# Fitting a minibinder to DOPA 4,5-dioxygenase

The site on this DOPA 4,5-dioxygenase from Chloroflexota poses a problem of mixed chemistry. Its strands present histidine and tryptophan rings, while a neighboring loop combines nonpolar side chains with arginine, serine and backbone groups. A binder must cover the greasy patches while replacing the hydrogen bonds that the polar groups would otherwise make with water. All structures and binding effects here are model predictions, and experiments might show otherwise.

Target sequence: MSQNQTQDTTTRPPLALFADTDGELLEGTPGLSEDFHFHFYFDDGSRELALEVREQLKREATFGFQLPPVRSTPVGPHRFPIWSLWVDRANFAAAALWMMQHHGQHSVLVHPNIDDGYKDHTEHAMWLGKPEALKLEVFRH

Starting binder, 75 residues: SEEEEEDIRILKRYLRRLYAEEEFADDGGPEELFRAFIERAAAGDEEAARALRIYRRLREIGRIPSIEELDWLIF

Backbone model:
Amino acid sequence: MSQNQTQDTTTRPPLALFADTDGELLEGTPGLSEDFHFHFYFDDGSRELALEVREQLKREATFGFQLPPVRSTPVGPHRFPIWSLWVDRANFAAAALWMMQHHGQHSVLVHPNIDDGYKDHTEHAMWLGKPEALKLEVFRH
Amino acid sequence: SEEEEEDIRILKRYLRRLYAEEEFADDGGPEELFRAFIERAAAGDEEAARALRIYRRLREIGRIPSIEELDWLIF
């Protein structure tokens, strides 16, 4: 059972590749994610609602996570203001289930961090809600 | 190059650690991140010092053309 309070004890491509030194995440086995990001998109009209969801997550989450600071001006490849949720593999399913239930009208980009930012934001990514265009040129400059 | 991509991975990993351990204001710019970076290196954090050397090297060769890229590397 891969819930937030249990360790996966069955044989699979090993989660151990993410932490084989004193809690430091590894560069990883090629093709395996070290982390997952959720980017919760909003605009000026939906900012309050979006930030309320962020506060609700902080109150309700039973899984491990990190919440980087809110970005009210588009950053990197994102064409909208965002808040972001970072989780490791052990917490991904719980985080995804929570986000599926609470993203409401907002688009959420969900992607792994494997080894190629372009691929992670395109062929490896998925969306909750409406997919949005990205500024992909940031990955090639 | 493979060396440059590995440098980027090391830098990203340290920046994520920094976000986990420091409190940054919402909408704070890359200057806050860089200040925390320097302060930790000066305080003897060897990982910070290594990451800072990597950042400077990447700046010199143009792989990271400006300080603004520090912010987007982790989003």
């Amino acid at each position: 059972m891969s819930q937030n309070q249990t360790q996966d004890t069955t044989t699979r491509p090993p989660l151990a590749l993410f932490a084989d030194t004193d809690g430091e995440l590894l560069e990883g086995t090629p093709g395996l994610s070290e982390d997952f990001h959720f980017h919760f998109y909003f605009d000026d009209g939906s900012r309050e609602l979006a930030l309320e969801v962020r506060e609700q997550l902080k109150r309700e989450a039973t899984f491990g996570f990190q919440l980087p600071p809110v970005r009210s001006t588009p950053v990197g490849p994102h064409r909208f203001p965002i808040w972001s949720l970072w989780v490791d593999r052990a917490n991904f399913a719980a985080a995804a289930l929570w986000m599926m239930q609470h993203h409401g009208q907002h688009s959420v980009l969900v992607h792994p961090n494997i080894d190629d930012g372009y691929k992670d934001h395109t062929e490896h990514a998925m969306w909750l809600g409406k997919p949005e265009a990205l500024k992909l040129e940031v990955f090639r400059h | 190059s493979e060396e440059e991509e590995e440098d980027i991975r090391i830098l990203k990993r340290y920046l994520r650690r920094l976000y986990a351990e420091e409190e940054f204001a919402d909408d704070g710019g890359p200057e806050e991140l860089f200040r925390a970076f320097i302060e930790r290196a000066a305080a003897g954090d060897e990982e910070a010092a290594r990451a800072l050397r990597i950042y400077r090297r990447l700046r010199e060769i143009g792989r990271i053309p400006s300080i603004e890229e520090l912010d987007w590397l982790i989003f």

The binder meets the site through helix 1, the loop that follows it, and helix 4 with the terminal F75. Each design makes one or two swaps in the best design so far, initially this starting binder, and is compared with it.

## 1. R13→N / D26→E

The binder's R13, in helix 1, rests against target E24, and its loop residue D26 touches target V70 and hydrogen-bonds to that residue's backbone. Predicted affinity falls sharply. No reliable binding pose emerges, so the new contacts are unknown. Losing a positive charge beside a glutamate and lengthening a backbone-binding side chain could both contribute.

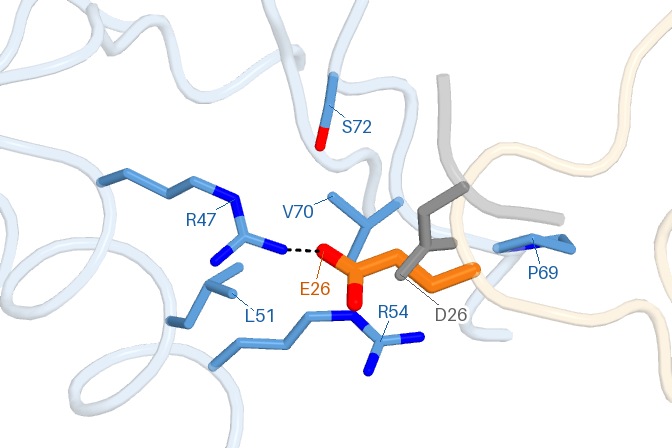
D26→E near target R47, V70 and S72, with the old side chain gray, the new one orange and target residues blue. Each close-up shows one of several predicted models, with close polar atoms joined by dashes; a bond that most other predictions lack is treated as absent in the text.

## 2. E60→R / D71→L

Binder E60, in helix 3, has no lasting contact with the target, whereas binder D71, in helix 4, forms a salt bridge with target R71. Predicted affinity falls, and the binder's placement becomes uncertain. Leucine cannot pair with arginine, which makes the lost bridge the likelier cause, though the charge reversal at 60 may also count.

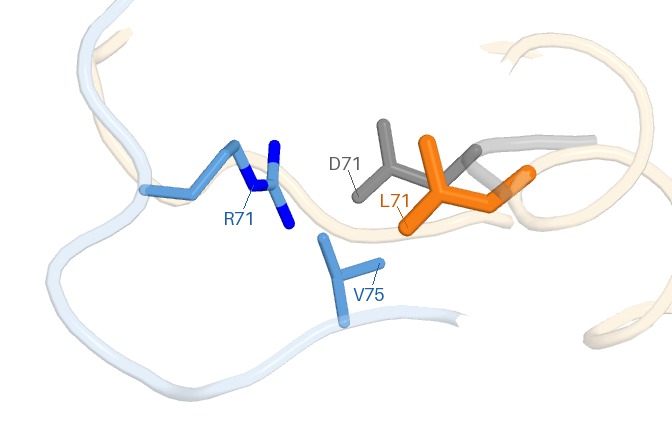
D71→L beside target R71 and V75.

## 3. D26→E

This swap alone adds one methylene to the binder aspartate that bonds to the backbone of target V70. Predicted affinity falls, with no dependable pose. The charge is unchanged, so side-chain reach probably matters in this setting. The loss is smaller than in design 1, suggesting that R13→N carries a cost of its own there.

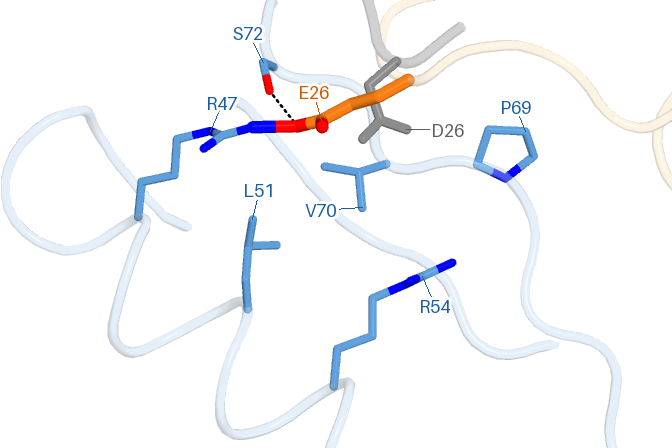
D26→E with target R47, P69, V70 and S72.

## 4. D27→T

The binder's loop residue D27 makes a backbone-to-backbone hydrogen bond with target V70, and lies against target S72, bonding to both its side chain and its backbone. The swap lowers predicted affinity and leaves the pose unresolved. Threonine is neutral and branches close to the main chain, so it may be a poor substitute for a carboxylate here.

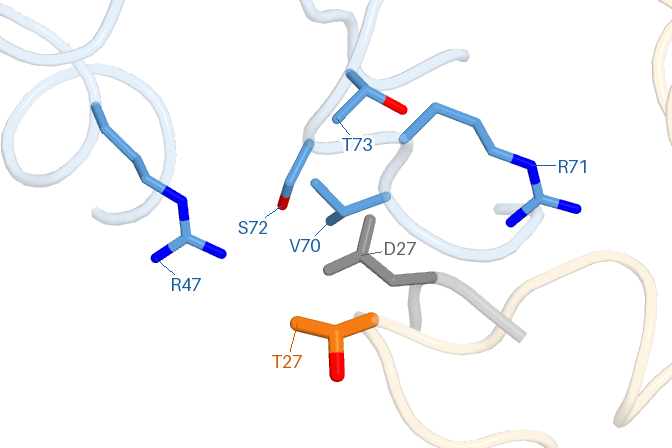
D27→T near target V70, R71 and S72.

## 5. Y19→L / I74→N

Binder Y19, in helix 1, contacts target P69 and W86 and hydrogen-bonds to target R71. Binder I74, in helix 4, also leans on W86. A large fall in predicted affinity follows, and the model cannot place the binder with confidence. Leucine lacks tyrosine's ring and hydroxyl, and asparagine is polar, so both swaps plausibly weaken the cover over the tryptophan.

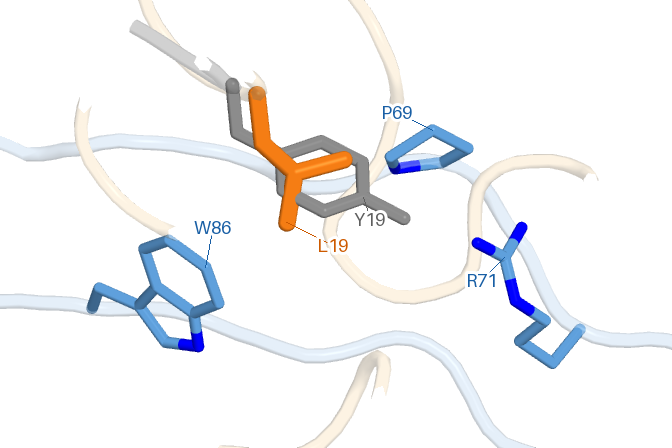
Y19→L, laid onto the earlier design's pose, with target P69, R71 and W86.

## 6. R13→I / G28→L

Binder R13 lies against target E24, and binder G28, in the loop, just grazes target R71. Predicted affinity is essentially unchanged, and the starting binder remains the best design so far. I13 makes no steady contact, while L28 still only brushes R71. Arginine at 13 therefore seems dispensable. Isoleucine suits a helix better than asparagine, which might explain the contrast with design 1.

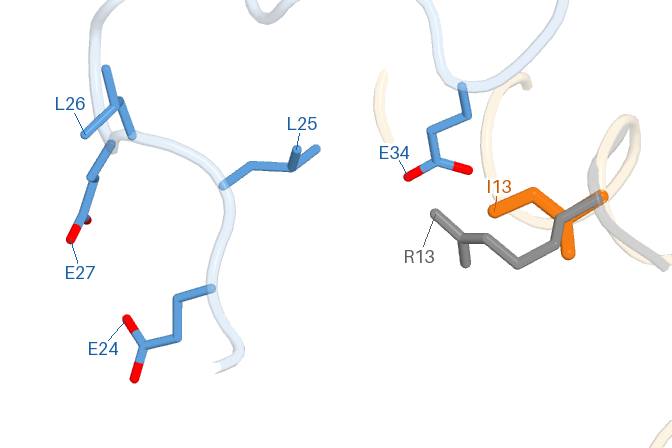
R13→I near target E24, L26 and E27.

## 7. F24→W / F75→H

The binder's loop residue F24 lightly touches target P69. Its F75 nestles among target P68, R71, V75 and S84, with backbone hydrogen bonds to target H78 and H121. Predicted affinity falls, and no clear pose is found. Histidine may be too polar for the recess, or tryptophan too bulky at 24; the pair does not separate these explanations.

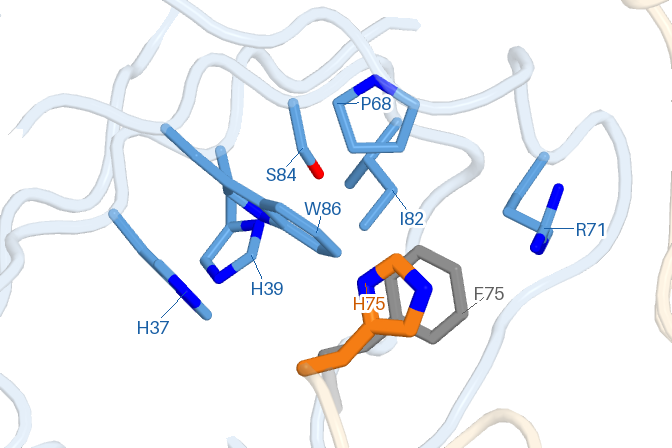
F75→H among target H39, P68, R71, S84 and W86.

## 8. A20→S / D26→I

Binder A20, in helix 1, makes glancing contact with target Q66, and binder D26 bonds to the backbone of target V70. Predicted affinity falls steeply, without a trustworthy pose. Isoleucine has no side-chain group to accept that bond, and serine is less favorable in a helix than alanine. Either could be responsible.

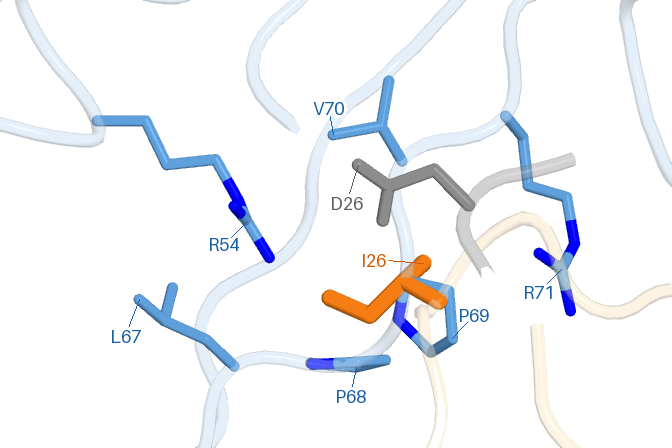
D26→I, laid onto the earlier design's pose, near target P69, V70 and R71.

## 9. D71→A / I74→K

In the binder's helix 4, D71 pairs with target R71 and I74 contacts target W86. The result is a large fall in predicted affinity and an undetermined pose. Together the swaps remove an acid and add a base near the target's arginine, probably turning local attraction into repulsion.

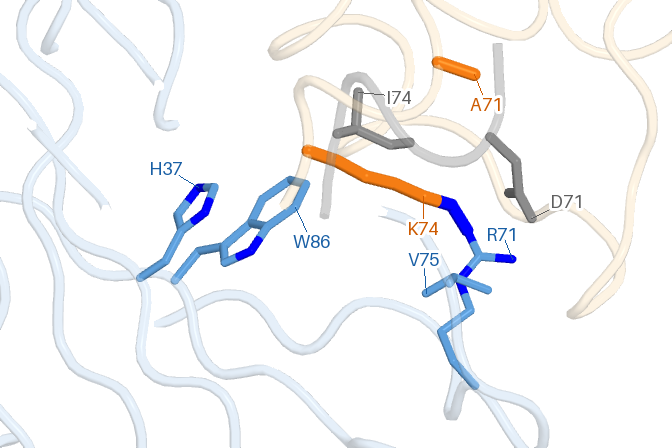
D71→A / I74→K with target H37, R71, V75 and W86.

## 10. D26→E / I74→V

Binder D26 bonds to the backbone of target V70, and binder I74 sits against target W86. Predicted affinity holds about level, so neither swap is kept. E26 stays against V70, forms a salt bridge with target R47 and hydrogen-bonds to target S72, while binder D27 loses a bond to that serine. V74 still reaches W86. New hydrogen bonds join binder R63 to target H141 and the backbone of binder F75 to target H39. Set against design 3, valine appears to offset the cost of glutamate, perhaps by letting the binder settle differently.

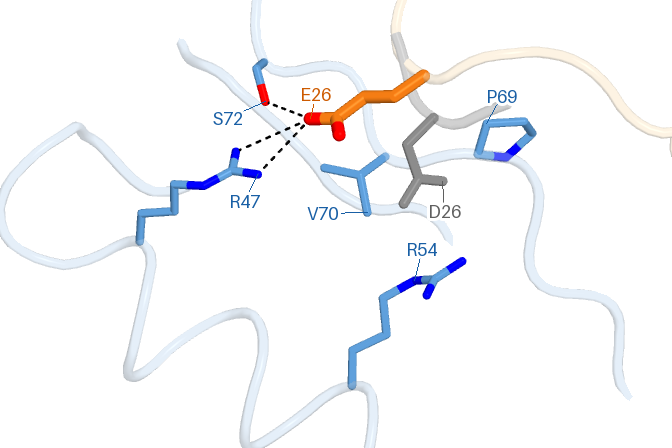
D26→E with target R47, R54, V70 and S72.

## 11. R13→K / D26→R

Binder R13 contacts target E24, and binder D26 accepts a hydrogen bond from the backbone of target V70. Predicted affinity falls a long way, and the pose is lost to uncertainty. Lysine preserves the charge at 13, so suspicion rests mainly on R26, which brings a positive charge near target R47 and R54.

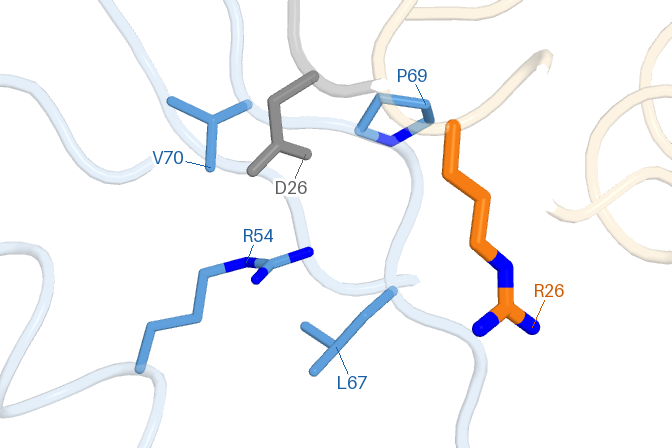
D26→R, laid onto the earlier design's pose, near target R54, P69 and V70.

## 12. D71→Y

Binder D71, the salt-bridge partner of target R71, is replaced on its own. Predicted affinity falls sharply, with no convincing pose. Tyrosine's bulk may add to the damage, but leucine, alanine and tyrosine all lack the negative charge, and each appears in a design predicted to bind less well. The ion pair is the simplest common explanation.

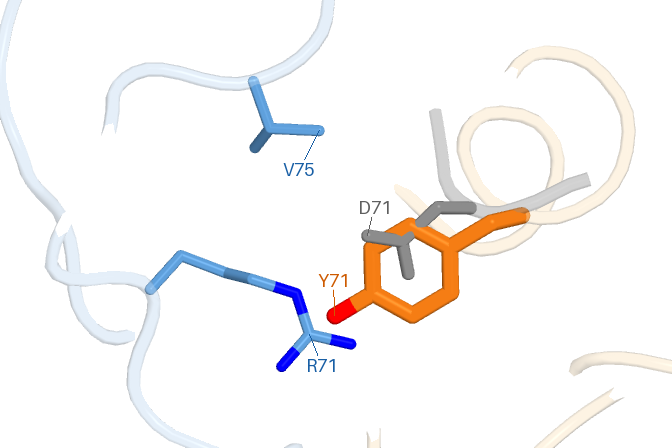
D71→Y, laid onto the earlier design's pose, beside target R71 and V75.

## 13. D27→E

Binder D27 hydrogen-bonds to target V70 and S72. Lengthening it leaves predicted affinity about where it was, and the swap is not kept. E27 gives up those bonds for a salt bridge with target R47. Binder D26 now bonds to V70 through its backbone instead of its side chain and comes near the like-charged target E55, while the backbone of binder G28 bonds to target R71. Gains and losses seem to cancel, and the contrast with threonine suggests that an acid is useful at 27.

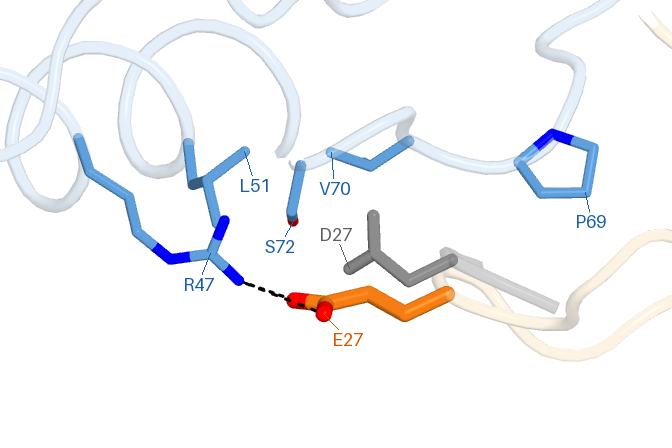
D27→E, with the old binder laid onto the new pose, near target R47, V70 and S72.

## 14. F24→H

Binder F24 has only a slight contact with target P69. Predicted affinity nevertheless falls heavily, and no reliable pose remains. So small a contact does not explain the loss. The phenyl ring may help shape the binder's own loop in a way that the more polar histidine cannot.

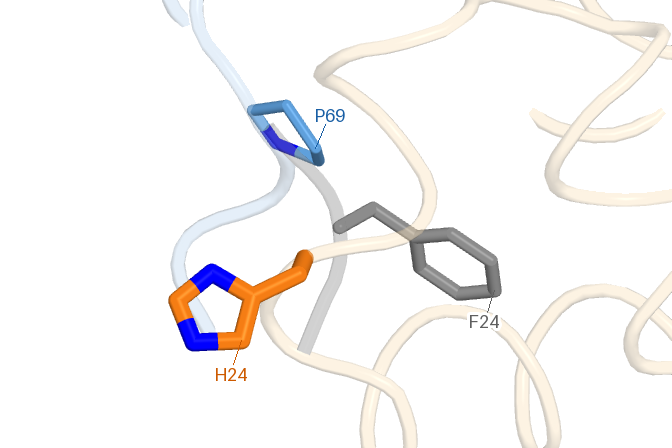
F24→H, laid onto the earlier design's pose, beside target P69.

## 15. E6→R / D26→E

Binder E6, in helix 1, has no steady target contact, and binder D26 bonds to the backbone of target V70. Predicted affinity rises, and this becomes the best design so far, with both swaps carried forward.

E26 bridges to target R47, touches V70 and bonds to target S72. The pose shifts, bringing binder R16, Y19 and A20 against target H37, P68 and Q66, respectively. Binder Y19 and I74 leave target W86, and binder D27 loses a bond to S72. Since E26 alone lowers predicted affinity, R6 evidently makes the difference, yet it has no steady contact either. It might act by reducing the negative charge on the binder's acidic first turns.

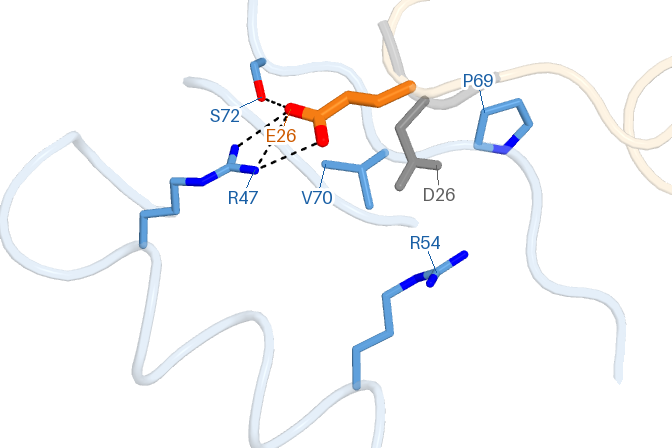
D26→E alongside target R47, P69, V70 and S72.

## 16. W72→N

In the shifted pose, binder W72 of helix 4 contacts target V138. Predicted affinity rises sharply, and N72 joins the best design so far. The asparagine still touches V138. Binder D27 regains its bond to target S72 as binder E26 loses its own, and D27 gives up a salt bridge to target R71. The backbone of binder F75 gains a bond to target H78. Removing the large indole probably lets the end of the chain seat more comfortably.

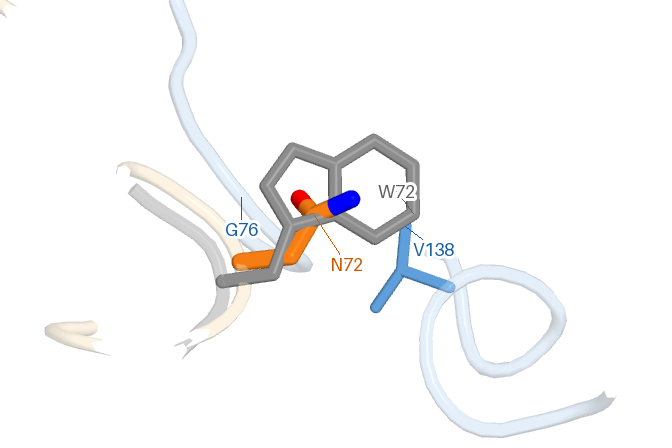
W72→N near target G76 and V138.

## 17. F75→A

Binder F75 now lies among target H39, R71, V75, H78 and I82, with its backbone bonded to target H78 and H121. Predicted affinity falls steeply, and the binder has no well-defined placement. Alanine keeps the same backbone groups, so the likely cause is that a methyl leaves most of the recess empty.

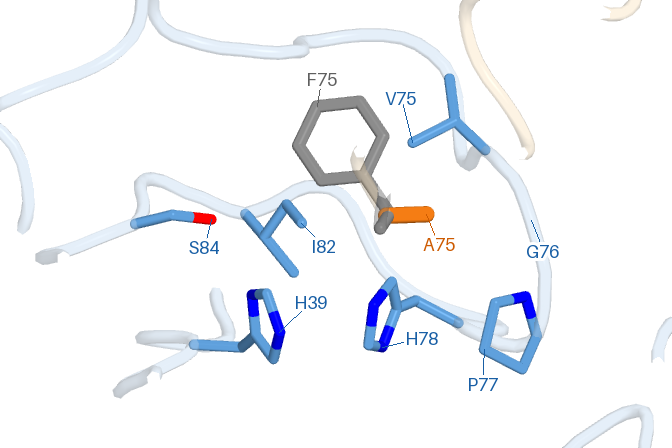
F75→A among target H39, V75, H78 and I82.

## 18. E23→G / F75→M

The binder's loop residue E23 makes no lasting target contact, while its F75 occupies the recess by target H39, V75 and I82. Predicted affinity rises, and both swaps enter the best design so far.

G23 also stays clear of the target. M75 makes backbone hydrogen bonds to target H39 and H121 but does not retain the ring's steady side-chain contacts. Binder Y19 returns to target W86, and binder R16 meets target N113. Methionine, unlike alanine or histidine, is both sizeable and nonpolar, and its flexibility may ease the fit. Glycine may instead relax the loop, so neither swap can take sole credit.

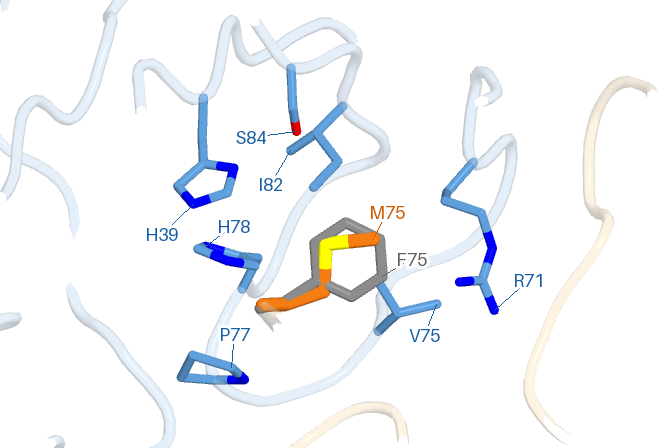
F75→M among target H39, V75, H78 and I82.

## 19. A20→I / P30→N

Binder A20 now sits against target Q66 and W86, and binder P30, in helix 2, skims target R71. Predicted affinity falls, so these swaps are dropped. I20 adds contacts with target G31 and P68, while N30 has no steady partner. The pose moves: binder R16 trades target N113 for H37, binder D27 touches R71, and binder R63 stops resting on target H141. Isoleucine may wedge helix 1 out of position despite touching more, or losing proline may loosen the binder.

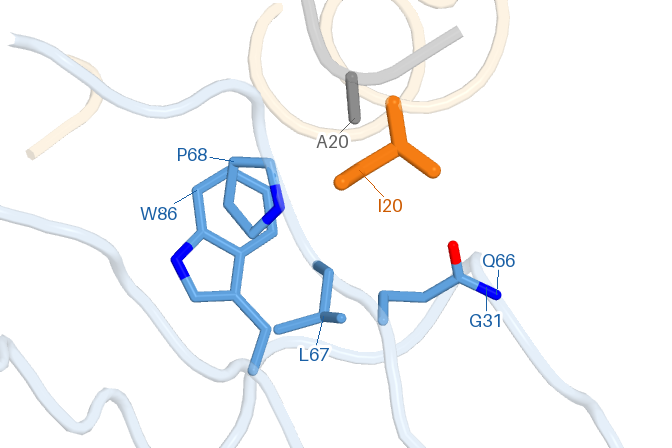
A20→I near target G31, Q66, P68 and W86.

## What this target wants from a binder

The best design overall is design 18, carrying E6→R / E23→G / D26→E / W72→N / F75→M. Its predicted affinity is far above that of the starting binder, and its interface is modelled with confidence.

Final sequence: SEEEERDIRILKRYLRRLYAEEGFAEDGGPEELFRAFIERAAAGDEEAARALRIYRRLREIGRIPSIEELDNLIM

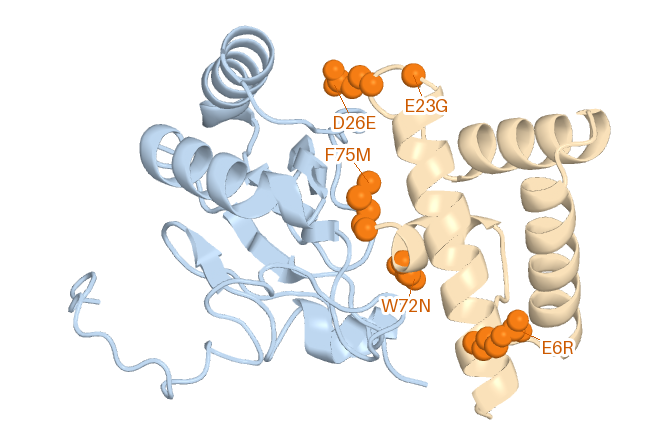
The whole final complex, with the target pale blue, the binder pale orange and side chains that differ from the start shown as orange spheres.

The predictions favor acids facing the target's arginine-bearing surface. Binder D71 pairs with target R71, binder E26 pairs with target R47, and binder D27 hydrogen-bonds to target V70 and S72. Glutamate at 26 depends on its context and comes out ahead only once the binder also has R6.

They also favor a close fit over target P68, P69 and W86, supplied by the binder's Y19, a small A20 and the nonpolar ring of F24, although only position 24 is tested alone. At the binder's far end, asparagine is preferred to tryptophan at 72. Position 75 appears to need a sizeable nonpolar side chain, with its backbone bonded to target histidines. Around the edges, binder R9, R16 and R63 meet target D115, N113 and H141, respectively.

The choices to avoid, on these predictions, are loss of the acid at binder position 26, 27 or 71, histidine at 24 and alanine at 75. Polar or charged residues at 74 and extra bulk at 20 are also suspect, though they appear only in paired swaps.